# Nanobody variants against a bacterial DUF4287 domain-containing protein

Target, a bacterial DUF4287 domain-containing protein: MSFQAYLNTIKSKTGKGPQDFRKQAEEKGLTQNGELKSSTKAGDIVKWLKDDYELGHGHAMAIYALLKGIKNEDSE

Starting nanobody (VHH), numbered sequentially along the chain: EVQLQASGGGFVQPGGSLRLSCAASGATVSTYNNGWFRQAPGKEREFVSAIYSDGDDSHYYADSVKGRFTISRDNSKNTVYLQMNSLRAEDTATYYCAWWGEGDVDGELGYWGQGTQVTVSS

This is the structural model for those sequences.
């Protein structure tokens, strides 16, 4: 499954896109100035997205990659 | 080449315990995220547990196994373990270990072992 396929499924299930998750991560104190805090662990992101959106682990890891800056809206 | 060898499955009664092992060659376990997934017949593969390569080796468990399963890693043996206690019939599945890099999502660019069967029945 491509990264775009993960984002499409996330959008379909949650109605939210990359900028929404970046905004929410900042509001929750998981990121600062658009970057993951050193205190934020992958498990924190997985738990947040499971709790708030019922996202599965693979989709949550896709958002983690997005917030880490390793992937973006143009990633394949 | 990276090879993952999962083992430790078997037949066990409800309430019993098993310990799964995932030994690796060709790669260093601590540089990857390491995880366990399972698939019961007729169901999609589901996440069980992971150790993340996030600086503190944080651990995460699916709600269905939290408190009963423990993931661990022995870097000197290049091996990841899943200790399964208080097993239930619904834990019956083929269990897979997987390793994936920081930029990868699970199941896309990772390394997967062959499965080991766990059967829990009275």
């Amino acid at each position: 499954m491509s990264f775009q396929a993960y984002l499409n499924t996330i959008k379909s299930k949650t109605g939210k896109g990359p900028q929404d998750f970046r905004k929410q991560a900042e509001e929750k104190g998981l990121t600062q100035n658009g970057e993951l805090k050193s205190s934020t662990k992958a498990g924190d992101i997985v738990k947040w997205l499971k709790d708030d959106y019922e996202l599965g682990h693979g989709h949550a890891m896709a958002i983690y990659a997005l917030l880490k800056g390793i992937k973006n809206e143009d990633s394949e | 080449e990276v090879q993952l060898q999962a083992s430790g499955g078997g037949f066990v009664q409800p309430g019993g315990s098993l310990r799964l092992s995932c030994a690796a060659s060709g790669a260093t376990v601590s540089t990857y995220n390491n995880g366990w997934f399972r698939q019961a017949p007729g169901k999609e593969r589901e996440f069980v547990s992971a150790i993340y390569s996030d600086g503190d080796d944080s651990h995460y468990y699916a709600d269905s196994v939290k408190g009963r399963f423990t993931i661990s890693r022995d870097n000197s043996k290049n091996t990841v373990y899943l200790q399964m206690n208080s097993l239930r019939a619904e834990d019956t599945a083929t269990y897979y270990c997987a390793w994936w890099g920081e930029g990868d999502v699970d199941g896309e660019l990772g390394y997967w072992g062959q499965g080991t069967q766990v059967t829990v029945s009275s």

All structures and binding effects here were computed rather than measured, and they may be mistaken.

## 1. D56→P

D56 lay in CDR2 of the starting binder, which could not be placed reliably on the target, so its contacts were unknown. Predicted affinity following D56→P rose sharply relative to the start, and the variant became the working design.

The binder now had a defined pose, although P56 made no consistent contact with the target. Proline restricts the backbone and may have held CDR2 in a shape that let its neighbors engage. Removing a negative charge could also have contributed.

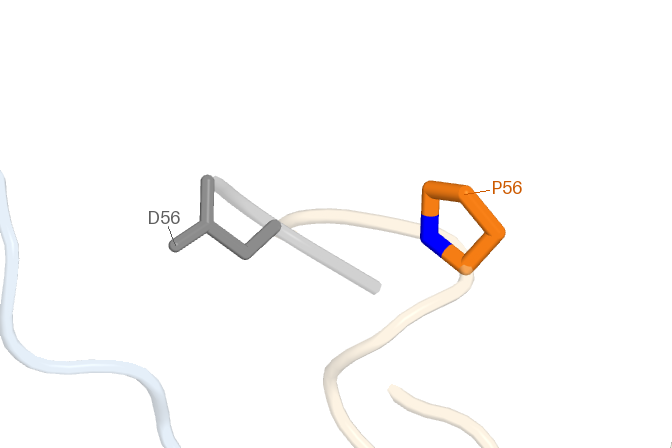
D56→P, with the old binder overlaid on the new pose and no target residue near enough to draw; close-ups show the old side chain in gray, the new in orange and target residues in blue. The close-ups each come from a single predicted structure, whose polar contacts are dashed; the text follows the consensus of the predictions, so the two can differ.

## 2. Y52→F

Y52 in CDR2 rested against target A42, G43, H57 and M61, and hydrogen-bonded to H57. The sequence containing Y52→F was predicted to bind much more loosely than the working design and was dropped.

It had no dependable pose. Phenylalanine is tyrosine without the hydroxyl, which suggested that the hydrogen bond to target H57 helped anchor the binder.

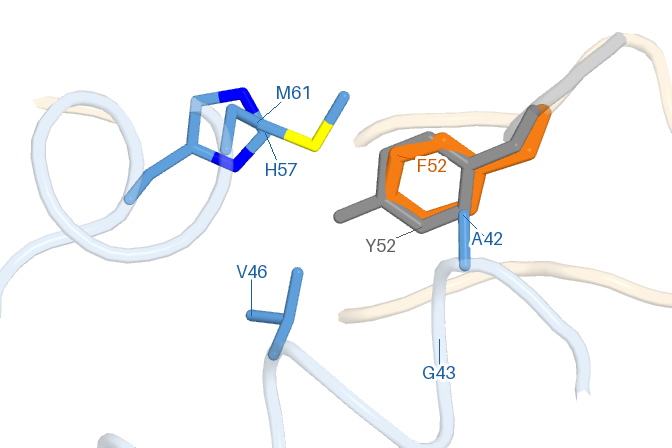
Y52→F beside target A42, G43, V46, H57 and M61.

## 3. S58→A

S58, also in CDR2, touched target K41 and hydrogen-bonded to the backbone of A42 and G43. In the prediction, S58→A strongly disfavored binding, so serine stayed.

The variant's position on the target was uncertain. Target A42 and G43 lie at the start of a helix, where backbone NH groups lack their usual partners. A serine hydroxyl can satisfy such groups and an alanine methyl cannot, which probably accounted for the loss.

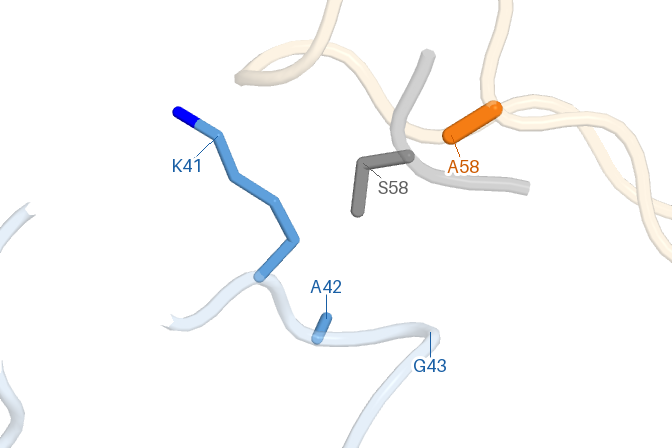
S58→A beside target K41, A42 and G43.

## 4. L109→F

L109 in CDR3 had no lasting contact with the target. When L109→F was compared with the working design for predicted binding, the advantage went to the variant, and the mutation was carried forward.

F109 made no lasting contact in this model either. Elsewhere, binder D63 gained a salt bridge to target K50, while binder W100 lost touch with target H57. The benefit seemed indirect, perhaps arising from the larger ring changing how CDR3 sat against the nanobody's body.

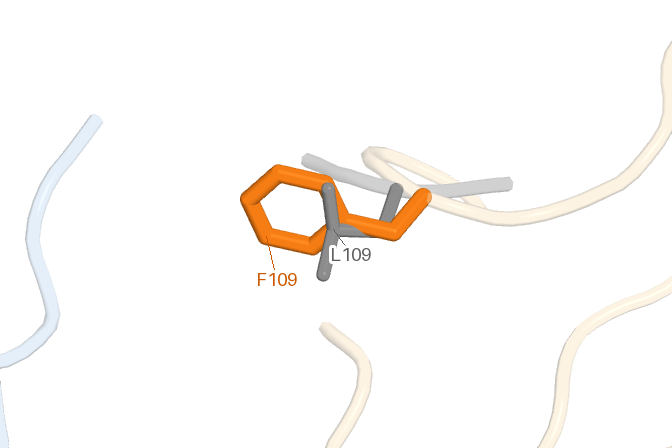
L109→F, with no target residue near enough to draw.

## 5. Y52→W

Binder Y52 still contacted target A42, G43, H57 and M61, with its hydrogen bond to H57. The Y52→W variant was assessed as probably a far worse binder and was set aside.

No reliable arrangement of the complex emerged. Tryptophan is aromatic and can donate a hydrogen bond, but it is bulkier and holds its donor in a different place. The site seemed to need tyrosine's particular geometry.

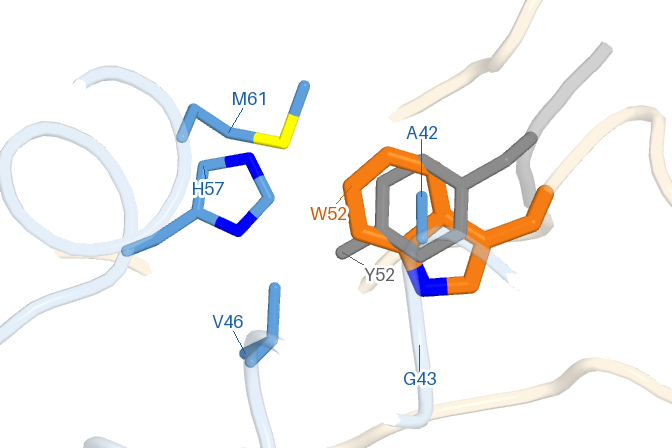
Y52→W beside target A42, G43, V46, H57 and M61.

## 6. D106→R

D106 in CDR3 lay against target H57 and G58, hydrogen-bonding to H57 and to the G58 backbone. When D106→R was modeled, the complex was destabilized, and the working design stood.

R106 touched only target Y6 and kept none of those hydrogen bonds. Binder W100 regained target H57, but binder V105 lost target G58 and binder E108 lost a hydrogen bond to target Y6. A long, positive side chain was probably ill suited to a spot where a short one had approached the target backbone.

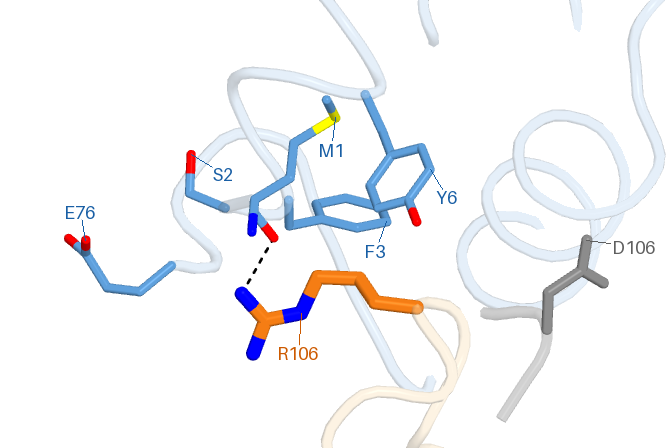
D106→R, with the old binder overlaid on the new pose, near target M1, S2, F3, Y6 and E76.

## 7. G103→L

G103 in CDR3 only grazed target A65, I70 and K71. Computed affinity fell after G103→L relative to the working design, so glycine was retained.

L103 settled against target I70, and binder W100 and V105 picked up target H57 and M61, respectively. However, binder Y52 no longer rested against target H57. The added hydrophobic contact may have come at the cost of shifting the binder, or the loop may have needed glycine's backbone freedom.

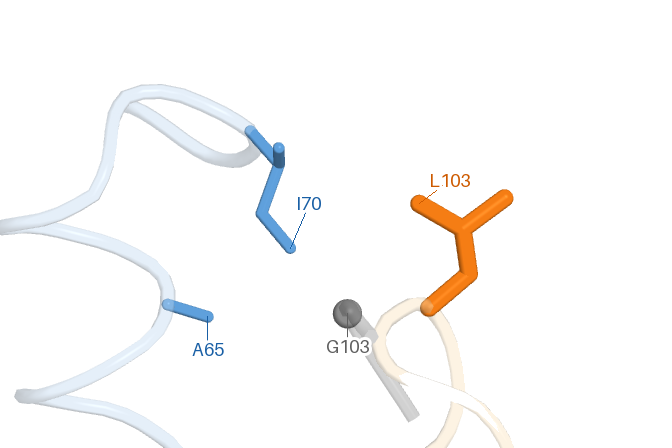
G103→L beside target A65 and I70.

## 8. G107→A

G107 in CDR3 made no persistent contact with the target. The sequence containing G107→A bound more tightly in the prediction and became the working design.

A107 also stayed clear of the target, but the surrounding contacts rearranged. Binder W100 regained target H57, and binder V105 moved from target Y6 and G58 to A65 and K71. Binder D106 gave up its hydrogen bond to target H57. Alanine narrows the backbone's options and may have steadied a more favorable loop shape.

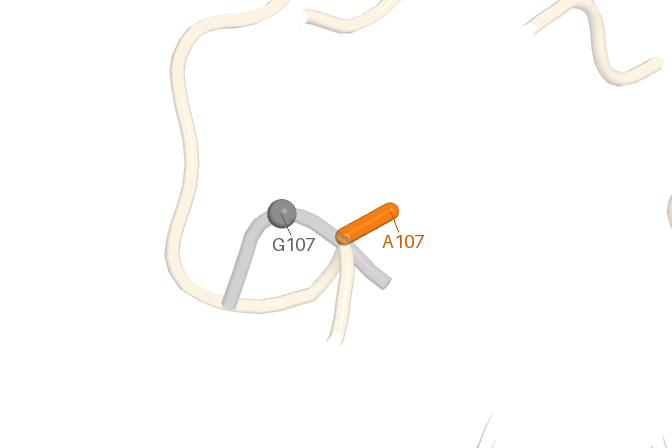
G107→A, with no target residue near enough to draw.

## 9. E102→L

E102 in CDR3 lay along target K68 and I70 and formed a salt bridge with K68. E102→L was computed to disfavor binding heavily and was not kept.

L102 touched target Y64 and I70 but lost K68, and binder V105 traded target A65 for Y6. Leucine supplied hydrophobic contact but could not pair with a lysine, so the missing salt bridge was the likely cause.

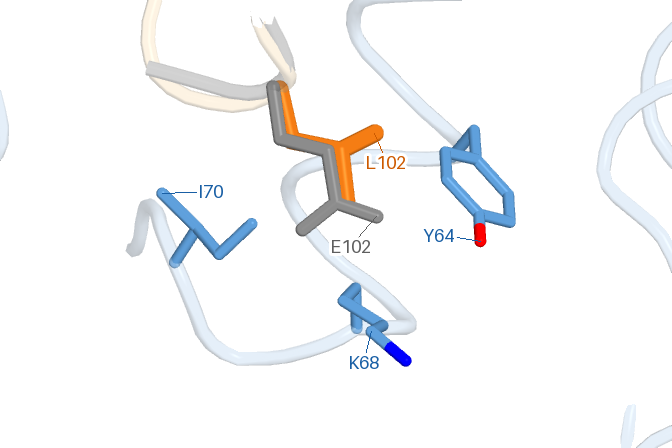
E102→L beside target Y64, K68 and I70.

## 10. Y52→N

In the working design, binder Y52 sat against target A42, G43, H57 and M61 and hydrogen-bonded to H57. Between Y52→N and that design, predicted binding favored the working design by a wide margin, and tyrosine remained.

The variant could not be positioned with confidence. Asparagine can form hydrogen bonds, but it was probably too short to reach target H57, and it had no ring to cover the neighboring surface.

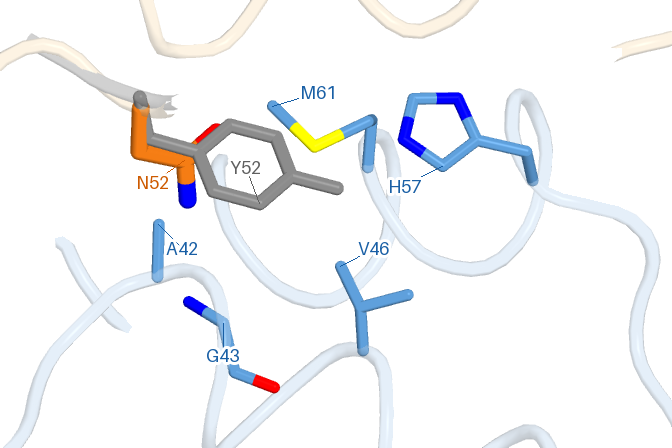
Y52→N, with the variant overlaid on the earlier design's pose, beside target A42, G43, V46, H57 and M61.

## 11. V105→I

V105 in CDR3 nestled against target A62, A65 and K71. V105→I was rated as probably a worse binder and was discarded.

I105 kept target A62 and K71 and reached F3, but lost A65. The extra carbon may have kept the side chain from sitting close to the small alanines of this target helix.

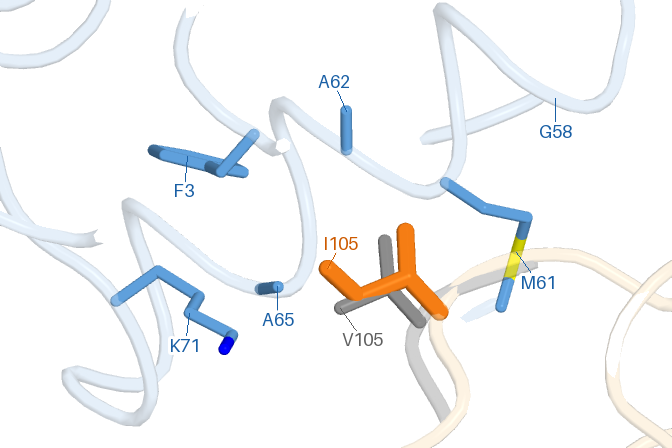
V105→I among target F3, G58, M61, A62, A65 and K71.

## 12. D54→N

D54 in CDR2 touched target K41, hydrogen-bonded to it through its own backbone, and also bonded to the backbone of target A42. Modeling D54→N destabilized the complex greatly, so aspartate stayed.

The variant found no trustworthy pose. Asparagine is nearly the same size but neutral, with a donor in place of one acceptor oxygen. The carboxylate probably suited both the nearby target lysine and the partial positive charge at the start of the helix.

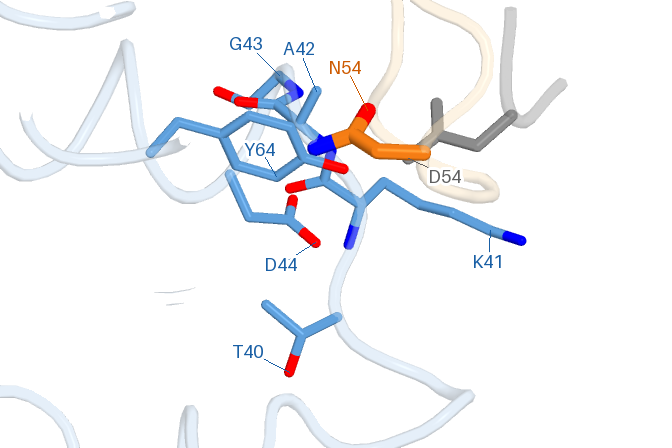
D54→N, with the variant overlaid on the earlier design's pose, beside target T40, K41, A42, G43, D44 and Y64.

## 13. N33→Y

N33 in CDR1 only brushed target M61. Predicted affinity following N33→Y dropped steeply from that of the working design, and the mutation was rejected.

How the variant sat on the target was unresolved. A large ring here may have crowded the patch around target M61, which binder Y52 already occupied. The slight original contact had apparently not meant that there was spare room.

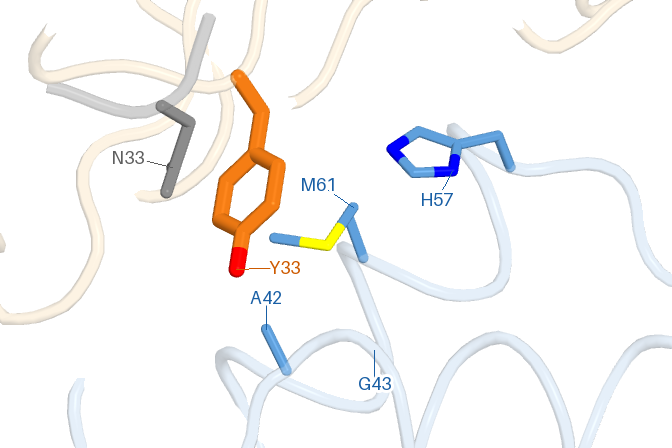
N33→Y near target A42, G43, H57 and M61.

## 14. D106→Q

Binder D106 now touched target Y6 and hydrogen-bonded to it. The sequence containing D106→Q was expected to bind more loosely than the working design and was not adopted.

Q106 kept the Y6 interactions and added contact with target G58, including a hydrogen bond to its backbone. Binder E108 gained a hydrogen bond to target Y6, and binder V105 left target A65 for F3 and Y6. The contacts did not readily explain the result, though the longer, more flexible side chain may have displaced the loop.

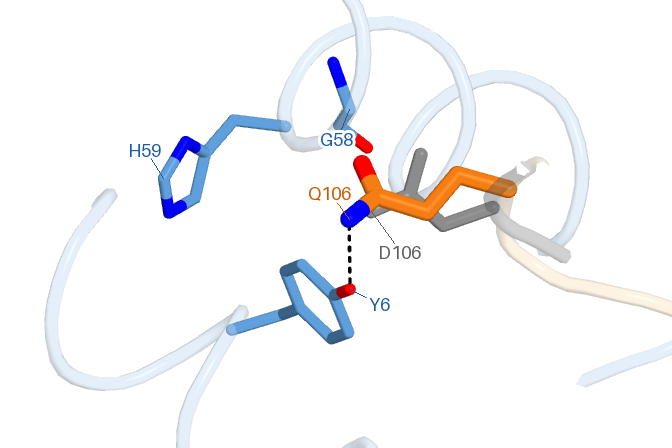
D106→Q beside target Y6, G58 and H59.

## 15. Y52→F

Y52→F was tried again, now with F109 and A107 in the binder. Y52 still contacted target A42, G43, H57 and M61 and hydrogen-bonded to H57. The mutation was predicted to be highly unfavorable for binding, and the working design was unchanged.

This time there was a pose to inspect. F52 rested on target A42, G43, V46 and M61 but lost H57 entirely, while binder V105 shifted from target A65 and K71 to F3 and Y6. The ring kept most of its packing, which strengthened the inference that the hydroxyl's bond to target H57 mattered.

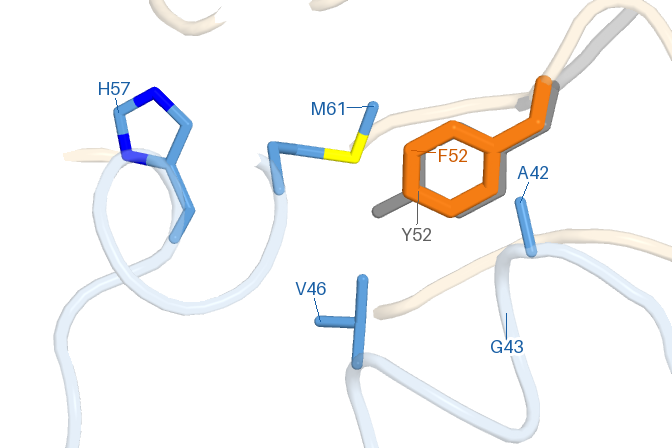
Y52→F beside target A42, G43, V46, H57 and M61.

## 16. E102→S

Binder E102 contacted target K68 and I70, with a salt bridge to K68. In computed binding, the working design held a large advantage over E102→S, so glutamate was kept.

S102 had no stable contact with the target, and binder V105 again exchanged target A65 for Y6. With both a hydrophobic and a small polar replacement faring badly, this position appeared to need glutamate's charge and reach.

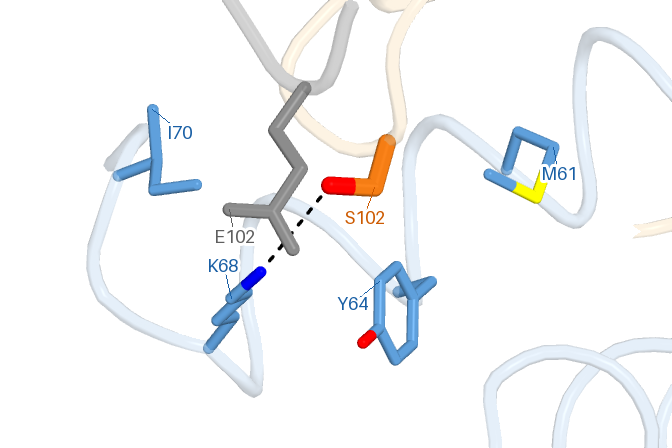
E102→S near target M61, Y64, K68 and I70.

## 17. D106→T

Binder D106 lay against target Y6 and hydrogen-bonded to it. The D106→T variant was judged probably a better binder and became the working design.

T106 kept the Y6 interactions and also touched target G58. Binder W100 gained target M61, and binder E108 gained contact with target M1 and a hydrogen bond to Y6. Unlike arginine and glutamine, threonine is short and branched, so it may have supplied a hydrogen bond and close packing without displacing the loop. A negative charge appeared unnecessary here.

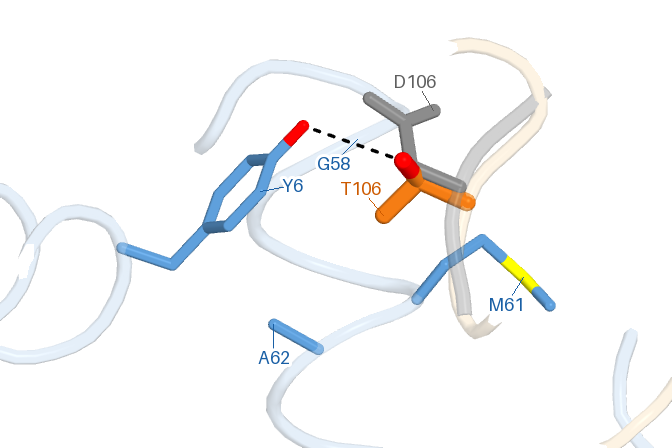
D106→T beside target Y6, G58, M61 and A62.

## The final design and what the target favors

The best design overall carried D56→P + D106→T + G107→A + L109→F. It had a confidently modeled interface and was predicted to bind far better than the start.

Final sequence: EVQLQASGGGFVQPGGSLRLSCAASGATVSTYNNGWFRQAPGKEREFVSAIYSDGPDSHYYADSVKGRFTISRDNSKNTVYLQMNSLRAEDTATYYCAWWGEGDVTAEFGYWGQGTQVTVSS

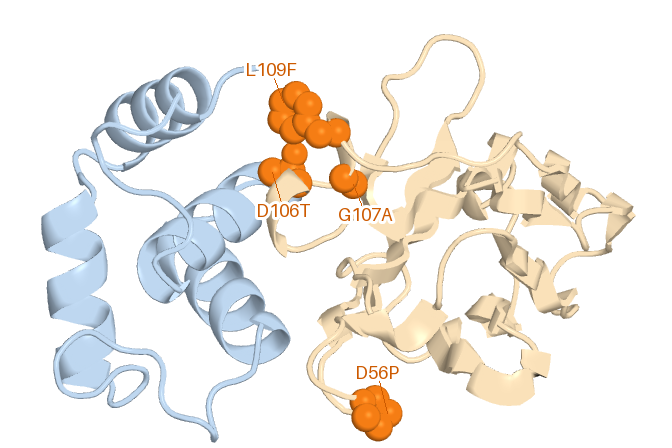
The final complex, with the target in pale blue, the binder in pale orange and the side chains that differ from the start as orange spheres.

The predictions favored a precise set of CDR2 side chains at the start of the target helix around A42. Binder D54 and S58 offered a carboxylate and a hydroxyl to the target backbone there. Binder Y52 covered target A42, G43 and M61 while hydrogen-bonding to H57. Even conservative replacements at these positions were strongly disfavored.

In CDR3, the predictions favored glutamate at 102 beside target K68 and I70, although its salt bridge was not evident in the final model. They also favored a compact valine at 105 against target A62, A65 and K71, and a short polar residue at 106, with threonine the best of those tried, against target Y6 and G58.

Other binder residues completed the interface but were never mutated. Framework F47 touched target H57, and framework Y60 lay along target V46, K47 and K50. Binder W100 met target H57 and M61, while binder E108 hydrogen-bonded to target Y6 and the M1 backbone.

Away from direct contact, the predictions favored proline at binder position 56, alanine at 107 and phenylalanine at 109, probably through loop shape, although F109 did reach target M1 in the final model. They argued against added bulk at binder positions 33, 103 and 105, long side chains at 106, removal of the charge at 54 or 102, and loss of the hydroxyl at 52 or 58.